Designing a minibinder against 3-hydroxyacyl-ACP dehydratase

The target is 3-hydroxyacyl-ACP dehydratase from Geomonas.

Target sequence: MNSIIAKEITASRLGAESDSEGGCRGRYRFDAGFAGFDGHFPGFPILPAIVEIHSVVSLVGAVRQTPQRLVSVQDAKFLNPVRPGQELQVACRPRTVQGKELCDAKLTVGEVTVATMLLELALEESP

Starting binder: LNRIHMKLEFPKEYATATEKIVEEIRKRFPNVKITAETTEDAVYVDILVDASDAWEVLYHLKSDIFGEGLQ

Predicted starting complex, target first:
């Protein structure tokens, strides 16, 4: 993962908290100067899918205090664009499928669902 | 060596844009395995990619599809 954009994703996080069900919630706002908008598209910036996915990965790592890496995307539905200045809300819960623990995430802007994801995560190995 | 499998879905009205972007990705990343299948409900994209390339593939995919589809 691009380390500059990864740091900017973390810097764009407004809040992170765990919930009583073993899940987590986070909020992000990506301003027009966010590096992830570069080249996507002059006059019409749209948040890239990898940023949405890594917003979830980053949130889980922050709540667990244990950095995570993406192993696979089992199912990700991208329903609506996310634009600069919009507050992206992320809600995650654990989900076990055939012995694998997955991260089941819903991403919203206001009441509009912009994406849903089922991600396989693992602990990031230390150098 | 480390490969990531990704199964993605986009609204069906983006089917033409999705096929275009998938073909561009296939040309740019000769080691990627990427397909798109359009149904009445959605367009489905299946990707198998080296972990080192995954960022760049995903960086272009959604934003290019939505940008192309809004034109």
């Amino acid at each position: 993962m691009n380390s500059i954009i990864a740091k900017e994703i973390t810097a764009s996080r407004l809040g992170a908290e765990s919930d009583s069900e073993g899940g987590c919630r986070g909020r992000y706002r990506f301003d027009a100067g966010f590096a992830g908008f570069d080249g996507h598209f002059p006059g019409f910036p749209i948040l890239p899918a990898i940023v949405e996915i890594h917003s979830v990965v980053s949130l889980v790592g922050a709540v667990r205090q244990t950095p995570q890496r993406l192993v696979s995307v089992q199912d990700a539905k991208f329903l609506n664009p996310v634009r600069p200045g919009q507050e992206l809300q992320v809600a995650c819960r654990p989900r076990t499928v055939q012995g694998k623990e997955l991260c089941d995430a819903k991403l919203t802007v206001g009441e509009v669902t912009v994406a849903t994801m089922l991600l396989e995560l693992a602990l990031e190995e230390s150098p | 060596l480390n490969r990531i499998h990704m199964k993605l879905e986009f609204p069906k009205e983006y089917a033409t844009a999705t096929e275009k972007i998938v073909e561009e990705i296939r040309k740019r990343f000769p080691n990627v395995k990427i397909t798109a299948e359009t149904t009445e409900d959605a367009v489905y994209v299946d990707i198998l990619v080296d972990a080192s390339d995954a960022w760049e593939v995903l960086y272009h995919l959604k934003s290019d599809i939505f940008g192309e589809g809004l034109q």

Every structure and outcome here reflects how a prediction model sees the interface, and none is a laboratory measurement.

What happens if the binder takes Lys7Asn + Leu58Tyr + Tyr59Val, in its first strand and second helix? The design comes out far behind in the prediction, so the starting binder remains the current lead. Asn7 keeps the backbone hydrogen bonds to target Val73 and Ala76, but Tyr58 only grazes target Ile50, where leucine rested. Val59 loses tyrosine's hydrogen bonds to the target backbone at Gly36 and Asp38, along with its packing against Gly36, His40 and Pro48. That loss looks costly, though the three effects cannot be separated.

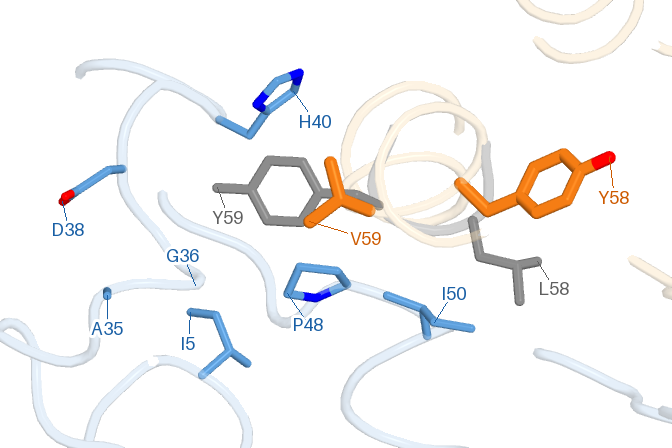
Tyr59Val and Leu58Tyr near target Gly36, Asp38, His40 and Ile50, with old side chains gray, new ones orange and target residues blue. Dashes in these pictures mark polar contacts in a single prediction; some don't hold up in repeat predictions, and the text doesn't count them.

How does Leu58Phe, in the second helix, fare alone? It comes out about level and is set aside. The ring makes scant contact with target Ile50, and binder Phe66 loses touch with target Ile46, so the extra bulk buys no packing.

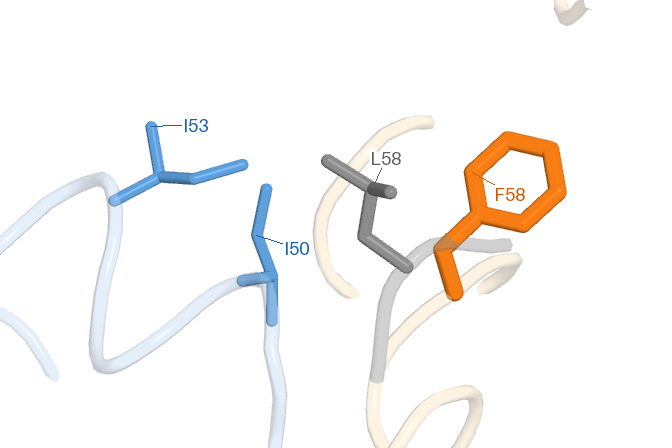
Leu58Phe beside target Ile50 and Ile53.

What about Leu8Met, in the first strand? The prediction hardly moves, and leucine stays. Flexible methionine keeps the contact with target Phe78 and also reaches Ala76, suggesting that either hydrophobic side chain serves this patch.

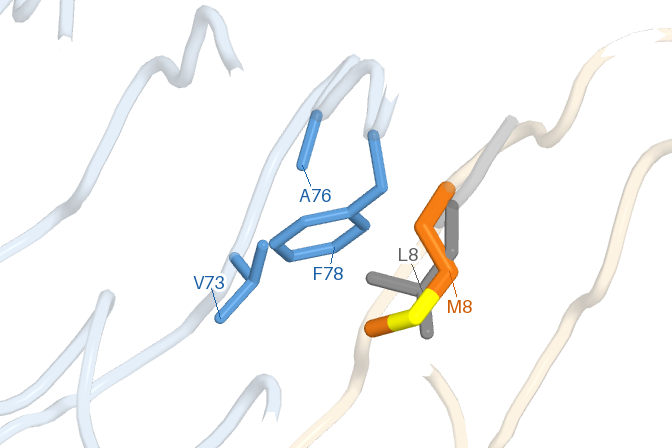
Leu8Met with target Val73, Ala76 and Phe78.

Does it matter if Trp55Phe puts a smaller ring on the second helix? This design roughly ties with the current lead and is not kept. Phenylalanine gives up target Met1 and His54 but still lies against Asn2, Ile5 and Ile50. Covering the two isoleucines may be enough.

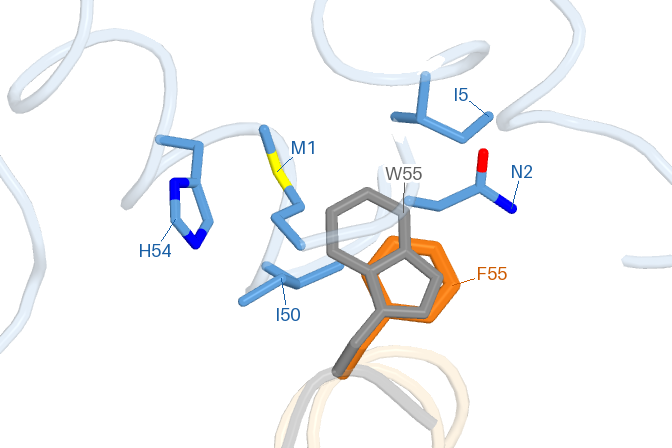
Trp55Phe among target Met1, Asn2, Ile5, Ile50 and His54.

What follows when Ser63Ala removes a hydroxyl further along that helix? The result is about even, leaving the current lead in place. Alanine sits against target His40 and Ile46 as serine did, but cannot hydrogen bond to His40, so that bond seems to count for little.

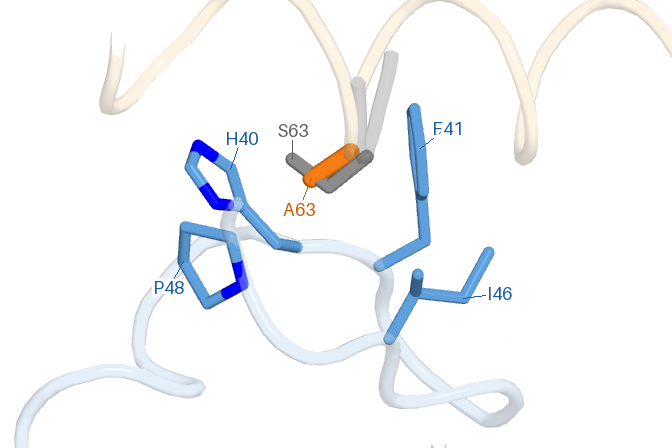
Ser63Ala near target His40 and Ile46.

And if Lys62Gly removes the neighboring side chain altogether? The design holds level in the prediction, and lysine is retained. Glycine loses the salt bridge to target Glu52 and the packing against Phe78, and only brushes Ala49. New hydrogen bonds may compensate, one joining the backbones of binder Leu61 and target Ala49, another joining binder Asp64 to target His40.

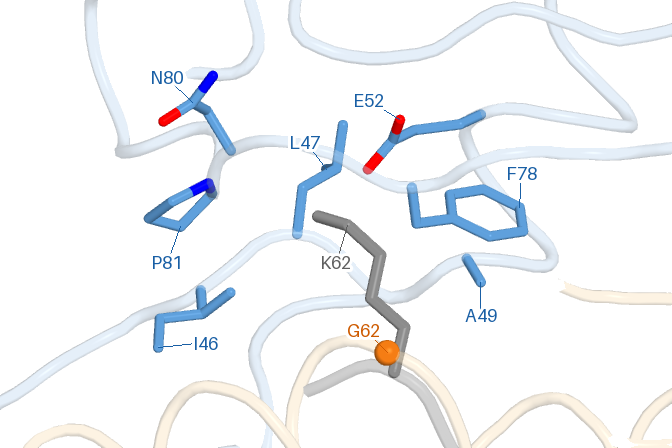
Lys62Gly with target Ala49, Glu52 and Phe78.

Where does Met6Tyr + Trp55Leu + Phe66Thr land, with one mutation in the first strand and two in the second helix? It comes out behind and is dropped. Tyr6 adds target Leu70 to its Val73 contact, but Leu55 loses target Met1, Ile5 and His54, while Thr66 loses target Phe78, Asn80 and Pro81. Removing both aromatic groups plausibly leaves too much surface uncovered, though no single mutation can be blamed.

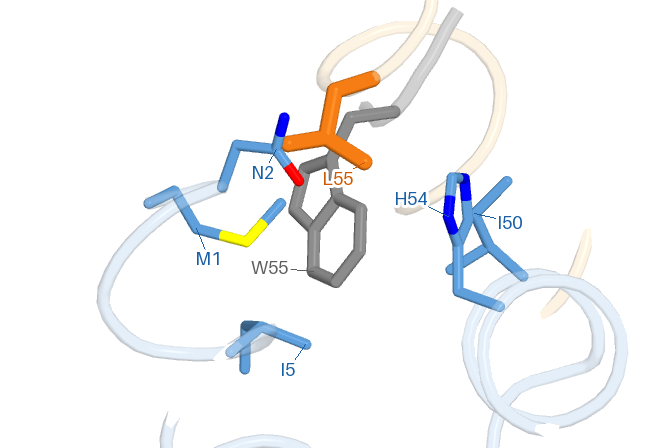
Trp55Leu among target Met1, Asn2, Ile5, Ile50 and His54.

What does Ser63Lys, a long, charged replacement on the second helix, do? It comes out ahead in the prediction and becomes the current lead. Lysine keeps the hydrogen bond to target His40 and the contact with Ile46, while trading packing against His40 for Pro48. Binder Trp55 also gains target Ala6, and binder Leu58 gains target Ile53. Since alanine made no real difference, the benefit may come from lysine's longer hydrocarbon stem and a better seated helix.

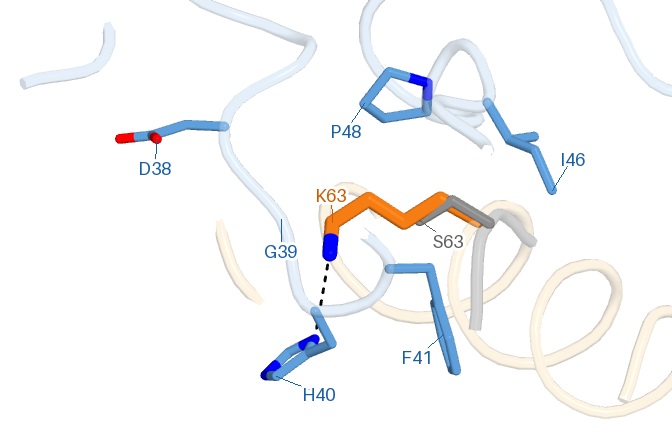
Ser63Lys near target His40, Ile46 and Pro48.

From there, how does the helix take Trp55Gln + Leu58Tyr + Lys63Tyr? The design falls far behind, and the current lead stands. The old residues touched target Ile5, Ile50, Ile53 and Pro48, among others, but the mutant cannot be placed reliably on the target, so no new contacts are available to explain the result.

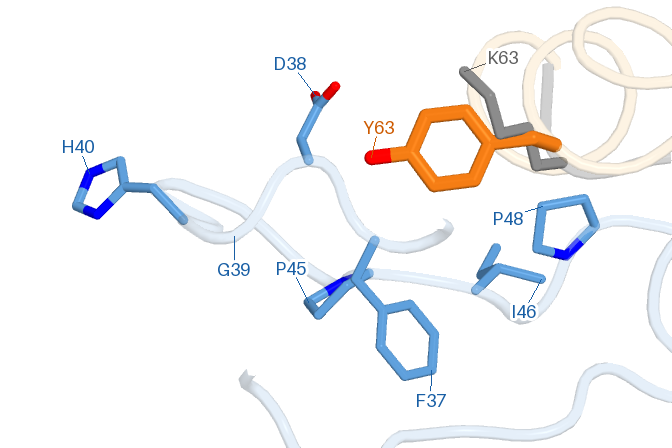
Lys63Tyr with target His40, Ile46 and Pro48.

What of Met6His + Leu58Asn + Lys63Gln, across the strand and helix? This comes out far behind in the prediction and is discarded. His6 still meets target Val73, but polar Asn58 keeps only target Ile50 and loses Ile53. Gln63 rests against target His40 without the hydrogen bond and leaves Ile46 and Pro48. Thinner hydrophobic contact along the helix is a reasonable explanation for the combined effect.

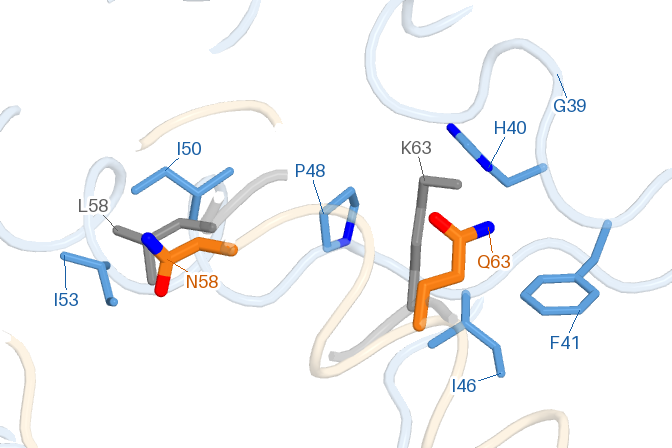
Lys63Gln and Leu58Asn near target His40, Ile46, Pro48, Ile50 and Ile53.

How much changes when Phe10Tyr adds a hydroxyl on the first strand? The design ends up far behind, so phenylalanine stays. Either ring meets target Phe78, but binder Trp55 and Leu58 lose target Ala6 and Ile53 respectively, and binder Tyr59 loses its hydrogen bond to target Gly36. Perhaps the polar group fits poorly in this nonpolar spot and nudges the helix.

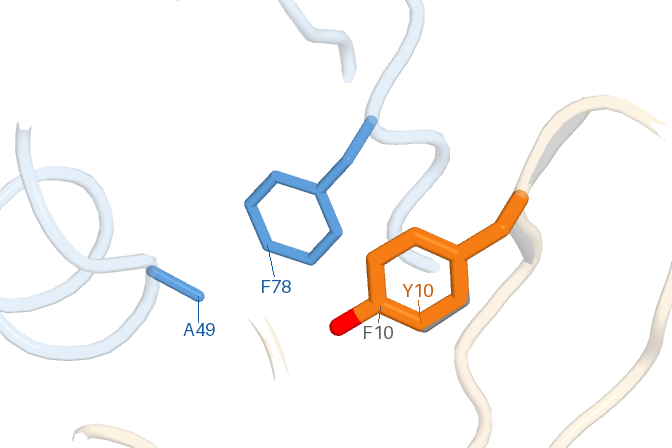
Phe10Tyr beside target Ala49 and Phe78.

How does Leu58Phe do with Lys63 now on the binder? It comes out behind, and leucine is kept. The ring adds target Ala49 and Phe78 to Ile50 and Ile53. However, binder Leu8 loses target Phe78, binder Trp55 loses target Ala6, and binder Lys62 loses a hydrogen bond to the backbone of target Leu47. Bulk that the starting binder tolerated may disturb its neighbors in this arrangement.

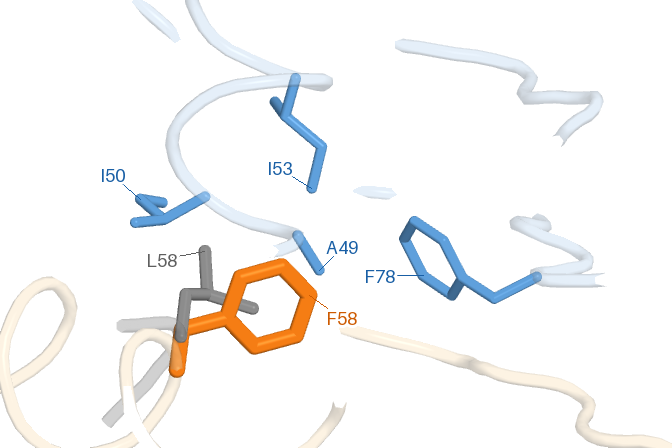
Leu58Phe among target Ala49, Ile50, Ile53 and Phe78.

What is the effect of Glu56Ala, which takes a charge off the second helix? It finishes about even and is not carried forward. Neither side chain has a consistent contact with the target, which fits the lack of change.

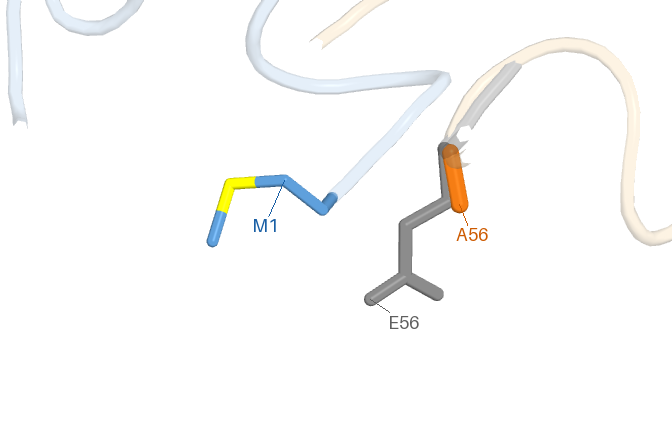
Glu56Ala with target Met1.

What happens with Glu13Arg + Ala36Val + Thr38Val, one mutation in a loop and two in the second strand? In the prediction this design comes out ahead, and all three pass into the current lead. Arg13 skims target Leu79 and Asn80, where glutamate had no lasting contact, and binder Lys62 gains target Pro48. Binder positions 36 and 38 have no regular target contact before or after. Valine favors strands and might steady the fold, but the contacts do not really explain the gain or single out a mutation.

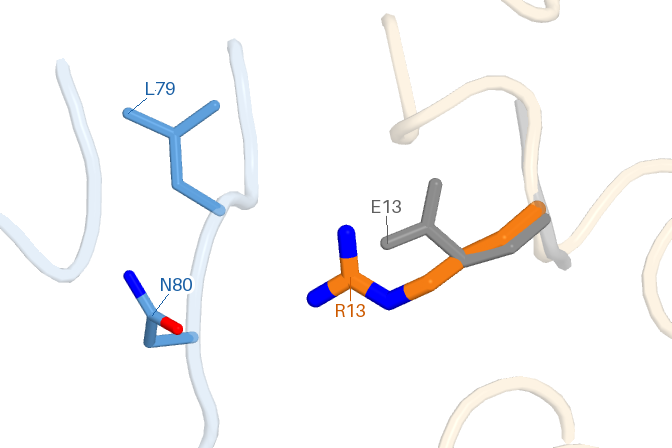
Glu13Arg near target Leu79 and Asn80.

How does Phe10Tyr fare on this new background? It comes out far behind and is not adopted. The ring still meets target Phe78, while binder Trp55 loses target Ala6, binder Lys62 loses its bond to target Leu47, and binder Lys63 loses target Ile46. On both backgrounds, then, the hydroxyl appears to unsettle the helix.

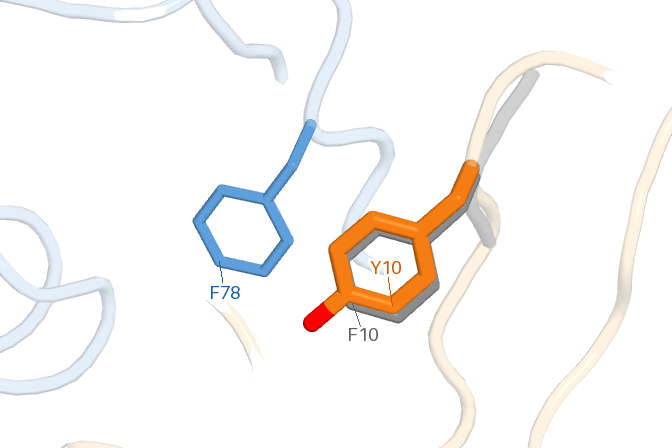
Phe10Tyr beside target Phe78.

And what about Trp55Phe + Tyr59Met + Lys62Asn, all on the second helix? The prediction puts it far behind the current lead, which stays. Phe55 loses target Met1, Ala6 and His54, and Met59 cannot make tyrosine's hydrogen bond to target Gly36. Asn62 bonds to the backbone of target Ala49 in place of Leu47 and gives up Glu52 and Phe78. Because Trp55Phe and Lys62Gly were each tolerated, suspicion falls on losing Tyr59, although those designs had a different background and this mutation is not isolated.

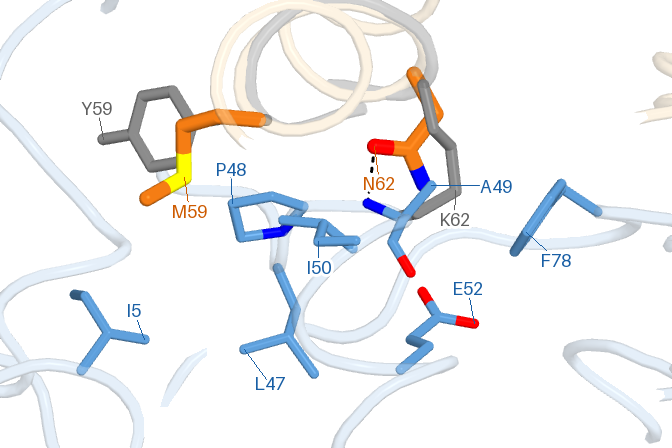
Lys62Asn and Tyr59Met near target Leu47, Pro48, Ala49, Ile50 and Glu52.

The best design overall carries Glu13Arg + Ala36Val + Thr38Val + Ser63Lys. It comes out far ahead of the starting binder in the prediction, with a confidently modelled interface.

Final binder: LNRIHMKLEFPKRYATATEKIVEEIRKRFPNVKITVEVTEDAVYVDILVDASDAWEVLYHLKKDIFGEGLQ

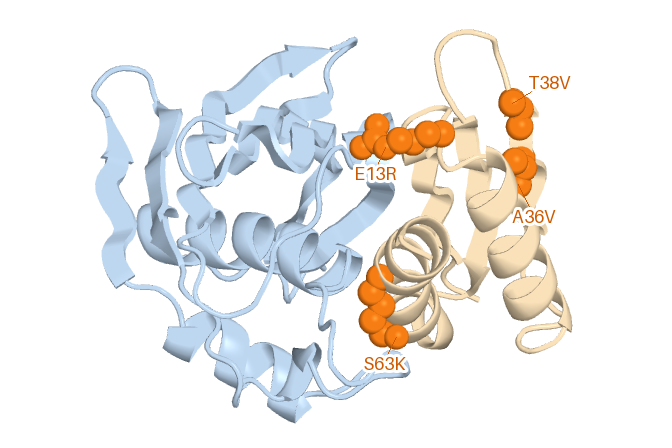
The whole final complex, with the target pale blue, the binder pale orange and side chains that differ from the start as orange spheres.

So what does this target want from a binder? The predictions favor a strand, binder residues 5 to 9, whose backbone pairs with target Val73, Ala76 and Phe78. Against Phe78 they favor phenylalanine at binder position 10 and accept leucine or methionine at 8.

On the binder's helix, they favor an aromatic residue at 55 over target Ile5 and Ile50, leucine at 58 against target Ile50 and Ile53, and lysine at 63 along target Ile46 and Pro48. Binder Tyr59, bonded to target Gly36, and binder Phe66, covering target Phe78 through Pro81, look worth keeping, as does the binder's trio of Arg13, Val36 and Val38, though that evidence comes only from combined mutations. The salt bridge from binder Lys62 appears dispensable, at least in the starting design. The predictions argue against tyrosine at 10, extra bulk at 58 once Lys63 is present, and combinations that strip aromatic or hydrophobic contact from the helix.